# A nanobody on the helical face of an acyl carrier protein

The binder covers a largely helical surface of a Streptomyces acyl carrier protein, where leucines lie among charged side chains, with a loop and a tyrosine alongside. All structures and binding outcomes here are computed, and none is measured.

Target sequence: MPTDTEPAMPTDSGVPTDAEPVDSRSMAVDCGSMAVDVARIVADLLDVDQAGLTPATLLADIEGWDSVNQLRLLLHLERDLSAPLDYDRFLSAASLADLVLLARHTAAGTA

Starting nanobody: DVQLVESGGGLVQPGGSLRLSCAASESTFSRFSMAWYRQGPGEQRELVAVITSGGKTNYADSVKGRFTISRDNAKNMVYLLMSNLRPEDTAVYYCNRSSTAPWGQGTQVTVSS

The predicted pose of the binder on its target:
């Protein structure tokens, strides 16, 4: 089965384009001089192994997830992104991928 | 690099009220969510309330309906109005942009009959 190896556009070459298994770097968001690793922030906050987190992981399924830790995550993400997150979008995020997309949107919109 | 100074604590009877203040040192304060935490005797520090840069708020279940977080971005201030205080609200209260160090000195609230 042939794979689509890449889009022809050379911009944003750091964005994952393959259907490869997920690693922690596929959930990192570039915000200027540093990358914000959403999976690492979640893993550290909840004291779980980052290796077990994938973009498809549902936040509610992670050990220790609750409304208090959701709010703590908001604070940490805003600190590391140096930008406010859309609160309604943040509250509605169900998966790690949702958080990564929100963080990418936030970083792009503030650039 | 934001320095945060908590004030307004004190001794109060059950059912009483206090307003805590958090003064932030500078300039990017209005861009971020801010939070109040508390740490009671022998307890771990716990989140009490959050206010977003846009003024939306959220509270721990233990304080809902009794505490109100607010902010004045022009003065770089965050407040916690505490009403109907109970002995279990006795704690050192801290404000923070996150849930990790550095922490300020905090402000002691003691609720005692």

Residues are numbered sequentially along each chain, without antibody conventions. The binder's CDR1 loop meets the target's Glu78, Leu75 and Ser82, CDR2 meets Leu71, Leu75, Tyr87 and Asp88, and CDR3 meets Arg72, His76 and Arg79. Framework Leu47 rests on the target's Val68 and Leu71. Each round substitutes binder residues in the running best, initially the starting nanobody.

## Across the binding loops

Q: Is the predicted effect of Lys56Gln/Ser99Gly on affinity enhancing, neutral or detrimental?

A: Enhancing, and this becomes the running best. In CDR2, Gln56 still rests on the target's Tyr87 and trades lysine's salt bridge with Asp88 for a hydrogen bond. In CDR3, Gly99 gives up serine's hydrogen bonds to the target's Arg72 and His76, and neighboring Thr100 leaves His76. These losses do not explain the gain, and neither substitution can be credited alone.

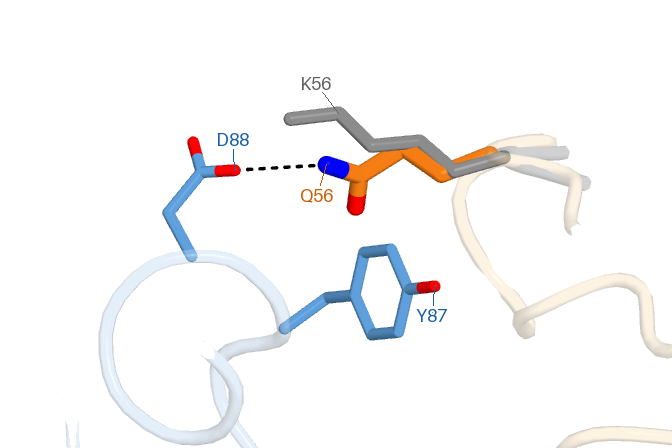
Lys56Gln beside the target's Tyr87 and Asp88, with the old side chain gray, the new one orange and target residues blue. Dashes in these pictures mark polar contacts in a single prediction; the description keeps to bonds found in a majority of the models.

Q: Could you check whether Ser33Arg/Val50Trp is predicted to bind better than the running best?

A: No, it is far poorer, and no reliable binding arrangement emerges. CDR1's Ser33 hydrogen-bonds to the target's Glu78, while CDR2's Val50 nestles against Leu71 and Leu75. Both replacements are much larger, so either may crowd the interface.

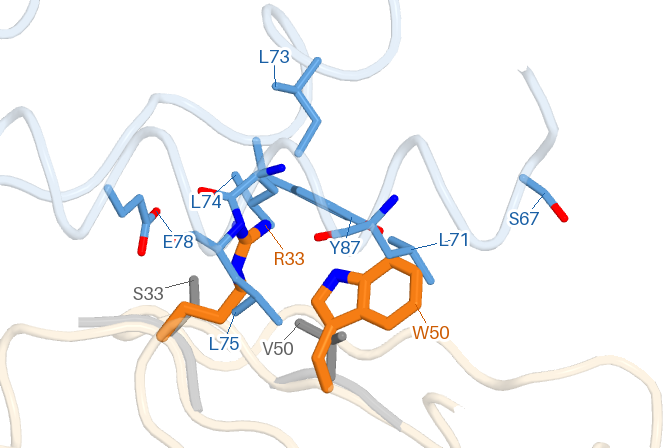
Ser33Arg/Val50Trp laid onto the earlier design's pose, near the target's Leu71, Leu75, Glu78 and Tyr87.

Q: Does Ser53Phe retain, exceed or fall short of the running best's predicted binding?

A: It falls far short. CDR2's Ser53 only grazes the target's Pro84, and phenylalanine finds no lasting partner. The binder's Thr100 gains contact with Arg79, but its Arg31 loses a hydrogen bond to the target's Ser82 backbone. The ring may disturb nearby CDR1.

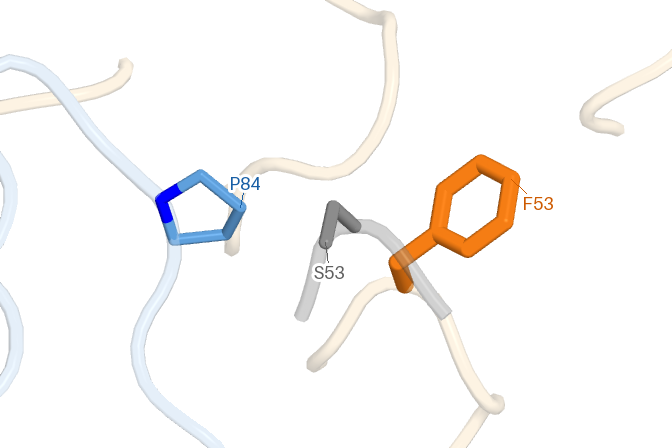
Ser53Phe near the target's Pro84.

Q: Does predicted binding survive Ser98Gly intact?

A: Yes, and it improves, so the substitution is kept. CDR3's Ser98 leans on and hydrogen-bonds to the target's Arg79. Glycine merely brushes Leu75, His76 and Arg79, while the binder's Thr100 settles against Arg79. Removing the side chain may help the loop fit the helix.

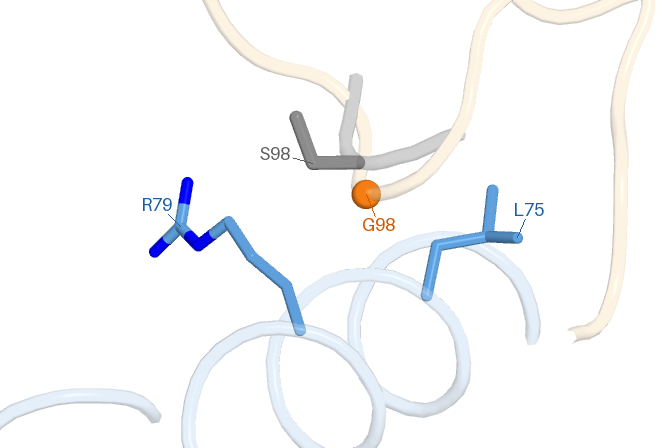
Ser98Gly beside the target's Leu75 and Arg79.

Q: How would you classify the predicted effect of Thr52Ser/Gly98Trp?

A: Strongly detrimental. CDR2's Ser52 keeps threonine's contact with the target's Tyr87, and Trp98 lies against Arg79. However, the binder's Ala35 leaves Leu75, its Thr100 leaves Arg79, and its Asn58 loses a hydrogen bond to Tyr87. Tryptophan may wedge the surfaces apart, though the pair leaves the cause uncertain.

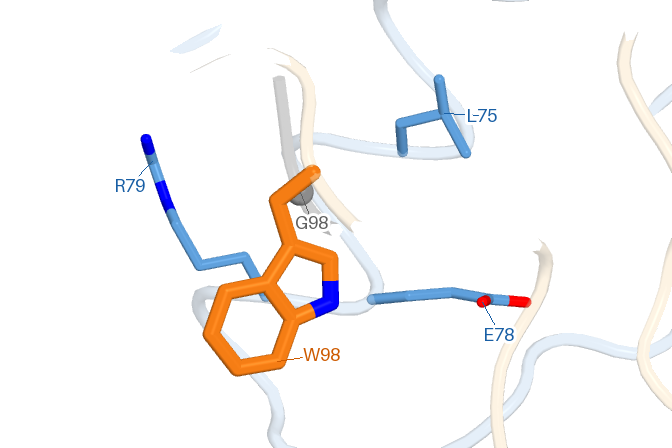
Gly98Trp among the target's Leu75, Glu78 and Arg79.

Q: Is the Gln56Val version expected to be a better binder than the running best?

A: No, it is poorer. Valine still touches the target's Tyr87 but cannot make glutamine's hydrogen bond to Asp88, suggesting that this spot suits a polar side chain.

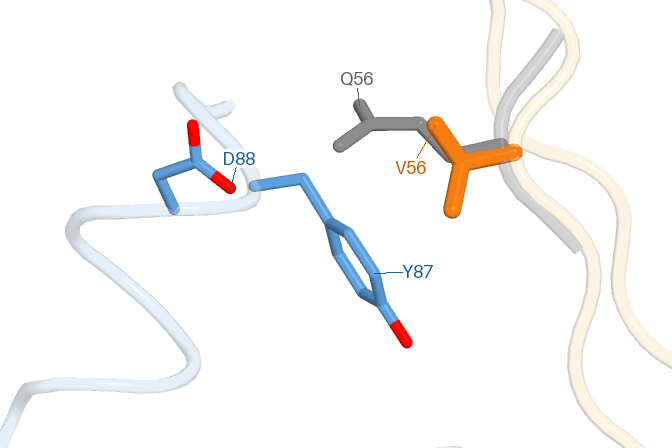
Gln56Val beside the target's Tyr87 and Asp88.

## CDR1 and its neighbors

Q: Does Ser33Gly match, exceed or fall short of the running best in predicted binding?

A: It falls far short, with no dependable placement on the target. Ser33 grips the target's Glu78 through both backbone and side chain. Glycine removes the hydroxyl and may also loosen that backbone.

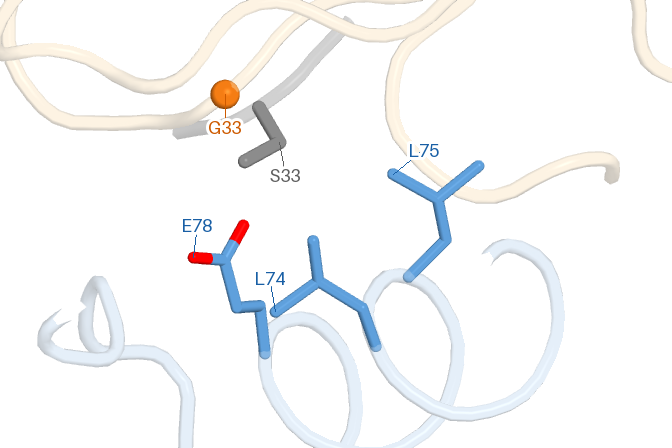
Ser33Gly near the target's Leu74, Leu75 and Glu78.

Q: Does modelled binding come through Arg31Ile intact?

A: Yes, it is about the same, and the running best stays unchanged. Arg31 now only skims the target's Ser82, Ala83 and Pro84. Isoleucine skims Pro84, and the binder's Phe32 gains contact with Glu78. Arginine's charge seems dispensable at this edge.

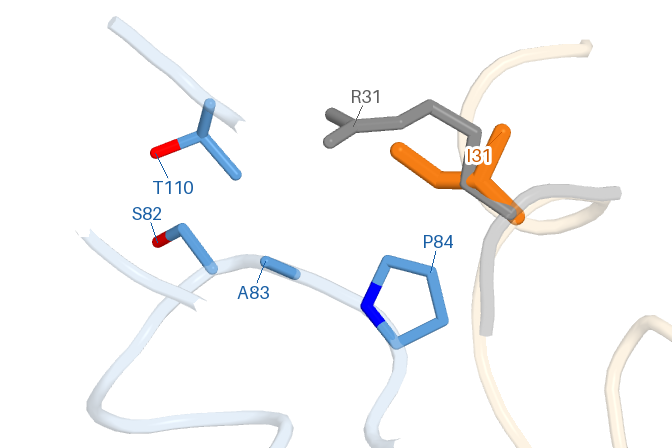
Arg31Ile near the target's Ser82, Ala83 and Pro84.

Q: Is Arg31Phe/Ser53Tyr predicted to be enhancing, neutral or detrimental?

A: Detrimental. Phe31 sits more firmly on the target's Pro84 than arginine does, and the binder's Phe32 gains contact with Glu78, but Tyr53 loses serine's light touch on Pro84. The earlier phenylalanine result makes a ring at 53 the suspect, without proving it.

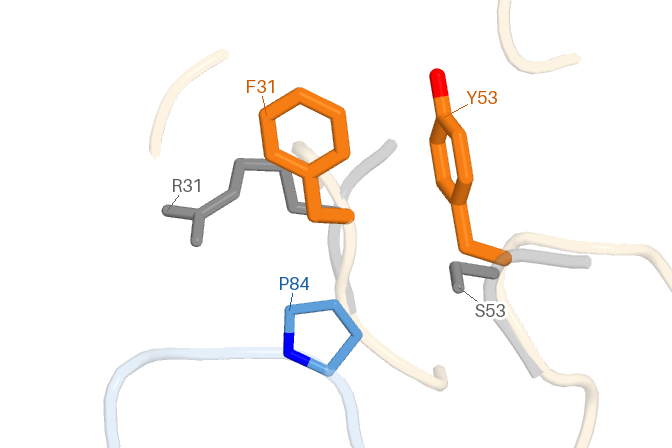
Arg31Phe/Ser53Tyr near the target's Pro84, with the old binder laid onto the new pose.

## Along the leucine-bearing helix

Q: Would you check whether Gly98Leu gives a better predicted binder?

A: No, it gives a far poorer one that cannot be placed with confidence. Gly98 lies close to the target's Leu75, His76 and Arg79. Leucine might suit Leu75 chemically, but there appears to be no room for it.

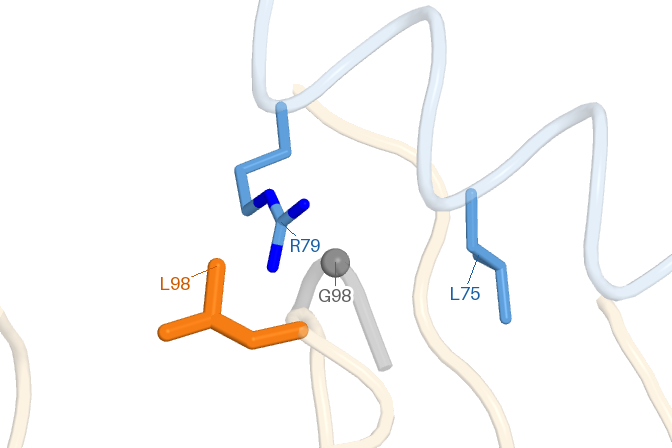
Gly98Leu beside the target's Leu75 and Arg79.

Q: Does Phe32Arg/Gly98Phe retain, exceed or fall short of the running best's computed binding?

A: It falls far short, leaving the complex uncertain. Phe32 rests on the target's Ser82 and Ala83, and arginine replaces that ring with a flexible, charged chain. Bulk at 98, against the helix, could also account for the loss.

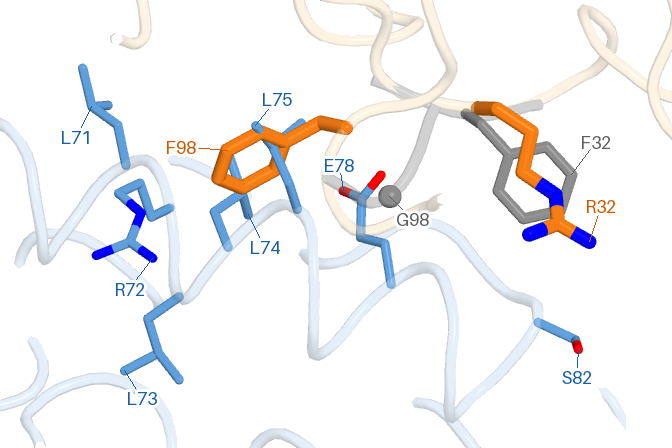
Phe32Arg/Gly98Phe laid onto the earlier design's pose, near the target's Leu75, Glu78 and Ser82.

Q: Does predicted binding survive Val50Gly?

A: No, it weakens greatly. Valine covers the target's Leu71 and Leu75, whereas glycine scarcely reaches Leu71. Hydrogen bonds from the binder's Gln56 to Asp88 and Asn58 to Tyr87 also vanish, so this hydrophobic contact probably steadies CDR2.

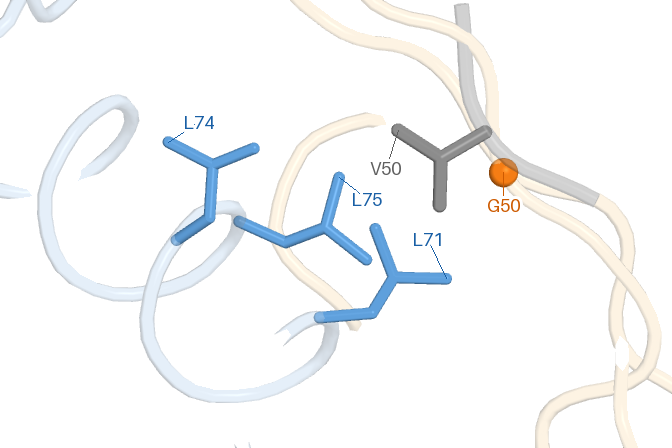
Val50Gly beside the target's Leu71, Leu74 and Leu75.

Q: How does Phe32Tyr/Gly98Arg affect predicted affinity?

A: It is strongly detrimental, and no trustworthy arrangement results. Tyrosine adds a hydroxyl to the ring that meets the target's Ser82 and Ala83. Arg98 brings bulk and positive charge near the target's Arg79, making it the likelier cause, though it is not tested alone.

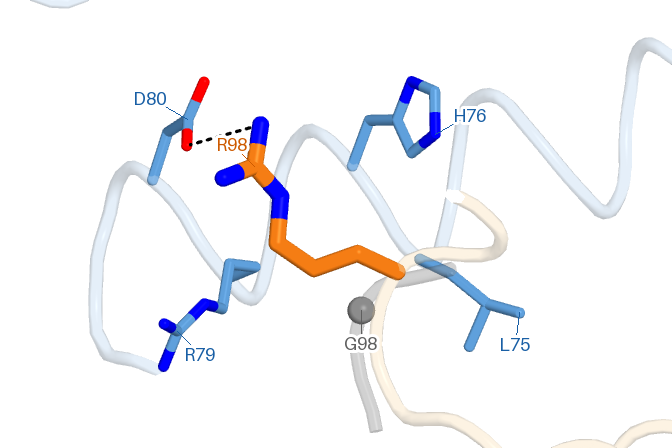
Gly98Arg near the target's Leu75, His76, Arg79 and Asp80.

Q: Is Gly99Glu expected to bind better than the running best?

A: Yes, and it becomes the running best. Gly99 hardly touches the target's Leu75 and His76. Glutamate lies along Arg72 and His76, forming a salt bridge with the first and a hydrogen bond with the second. This charge match apparently outweighs contacts lost between the binder's Leu47 and Arg72, and its Thr100 and Arg79.

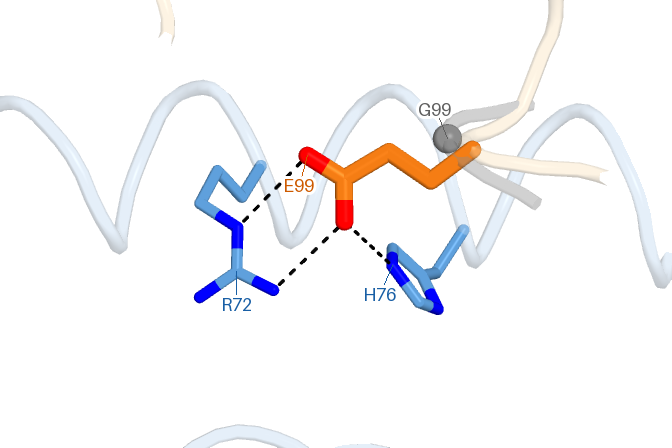
Gly99Glu beside the target's Arg72 and His76.

Q: Does Asn58Leu retain, exceed or fall short of the running best's predicted binding?

A: It falls far short. CDR2's Asn58 rests on the target's Leu71 and hydrogen-bonds to Tyr87. Leucine touches both but cannot form that bond, and the binder's Ala35 loses contact with Leu75. The amide likely helps position the binder.

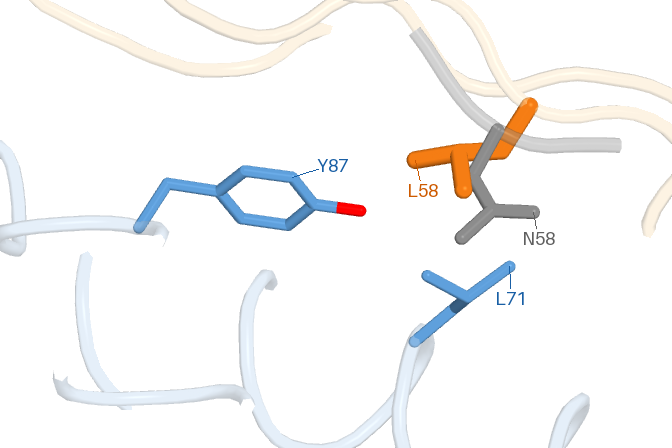
Asn58Leu beside the target's Leu71 and Tyr87.

Q: Does computed binding remain intact after Ala35Leu/Gly98Gln?

A: No, it weakens greatly, with no convincing fit to the target. CDR1's Ala35 sits against the target's Leu75, and Gly98's backbone now hydrogen-bonds to Arg79. Enlarging either residue could disrupt this close approach.

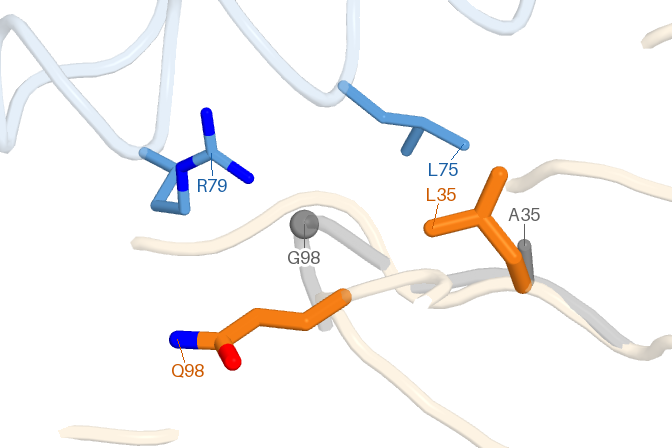
Ala35Leu/Gly98Gln laid onto the earlier design's pose, near the target's Leu75 and Arg79.

Q: Is the predicted effect of Glu99Ile enhancing, neutral or detrimental?

A: Strongly detrimental. Isoleucine still lies against the target's Arg72 and His76 but forfeits glutamate's salt bridge and hydrogen bond. The binder's Thr100 gains a hydrogen bond to Arg79 while Gly98 loses its own. Covering this polar patch without pairing with it seems costly.

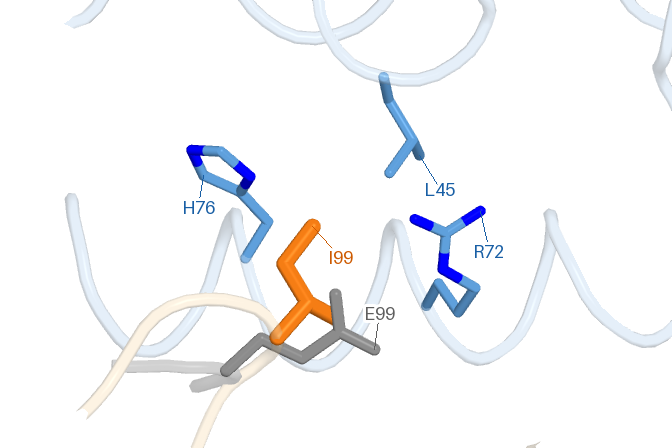
Glu99Ile near the target's Leu45, Arg72 and His76.

## The whole interface

The best design carries Lys56Gln/Ser98Gly/Ser99Glu, with position 99 passing through glycine. It is predicted to bind far better than the starting nanobody, with a confidently modelled interface.

Final nanobody: DVQLVESGGGLVQPGGSLRLSCAASESTFSRFSMAWYRQGPGEQRELVAVITSGGQTNYADSVKGRFTISRDNAKNMVYLLMSNLRPEDTAVYYCNRGETAPWGQGTQVTVSS

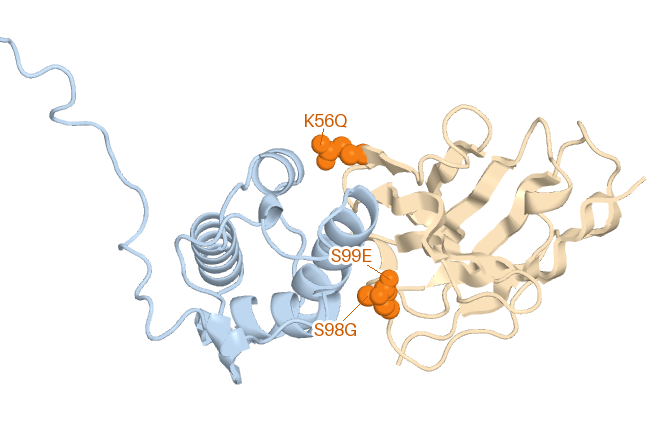
The final complex, with the target pale blue, the binder pale orange and side chains that differ from the start as orange spheres.

The predictions favor covering the target's Val68, Leu71 and Leu75 with the binder's hydrophobic Leu47, Val50 and Ala35, of which Val50 has the clearest support. Around them, they favor matched polar groups: Ser33 for the target's Glu78, Asn58 for Tyr87 and an acidic Glu99 for Arg72 and His76. Glutamine suits binder position 56 better than valine, although the final model keeps only its Tyr87 contact, without the bond to Asp88.

Glycine is preferred at binder position 98, where the backbone meets the target's Arg79, while position 31 tolerates isoleucine. The predictions argue against bulk at 98, rings at 53, glycine at 33 or 50, and hydrophobic replacements for the polar residues at 56, 58 and 99.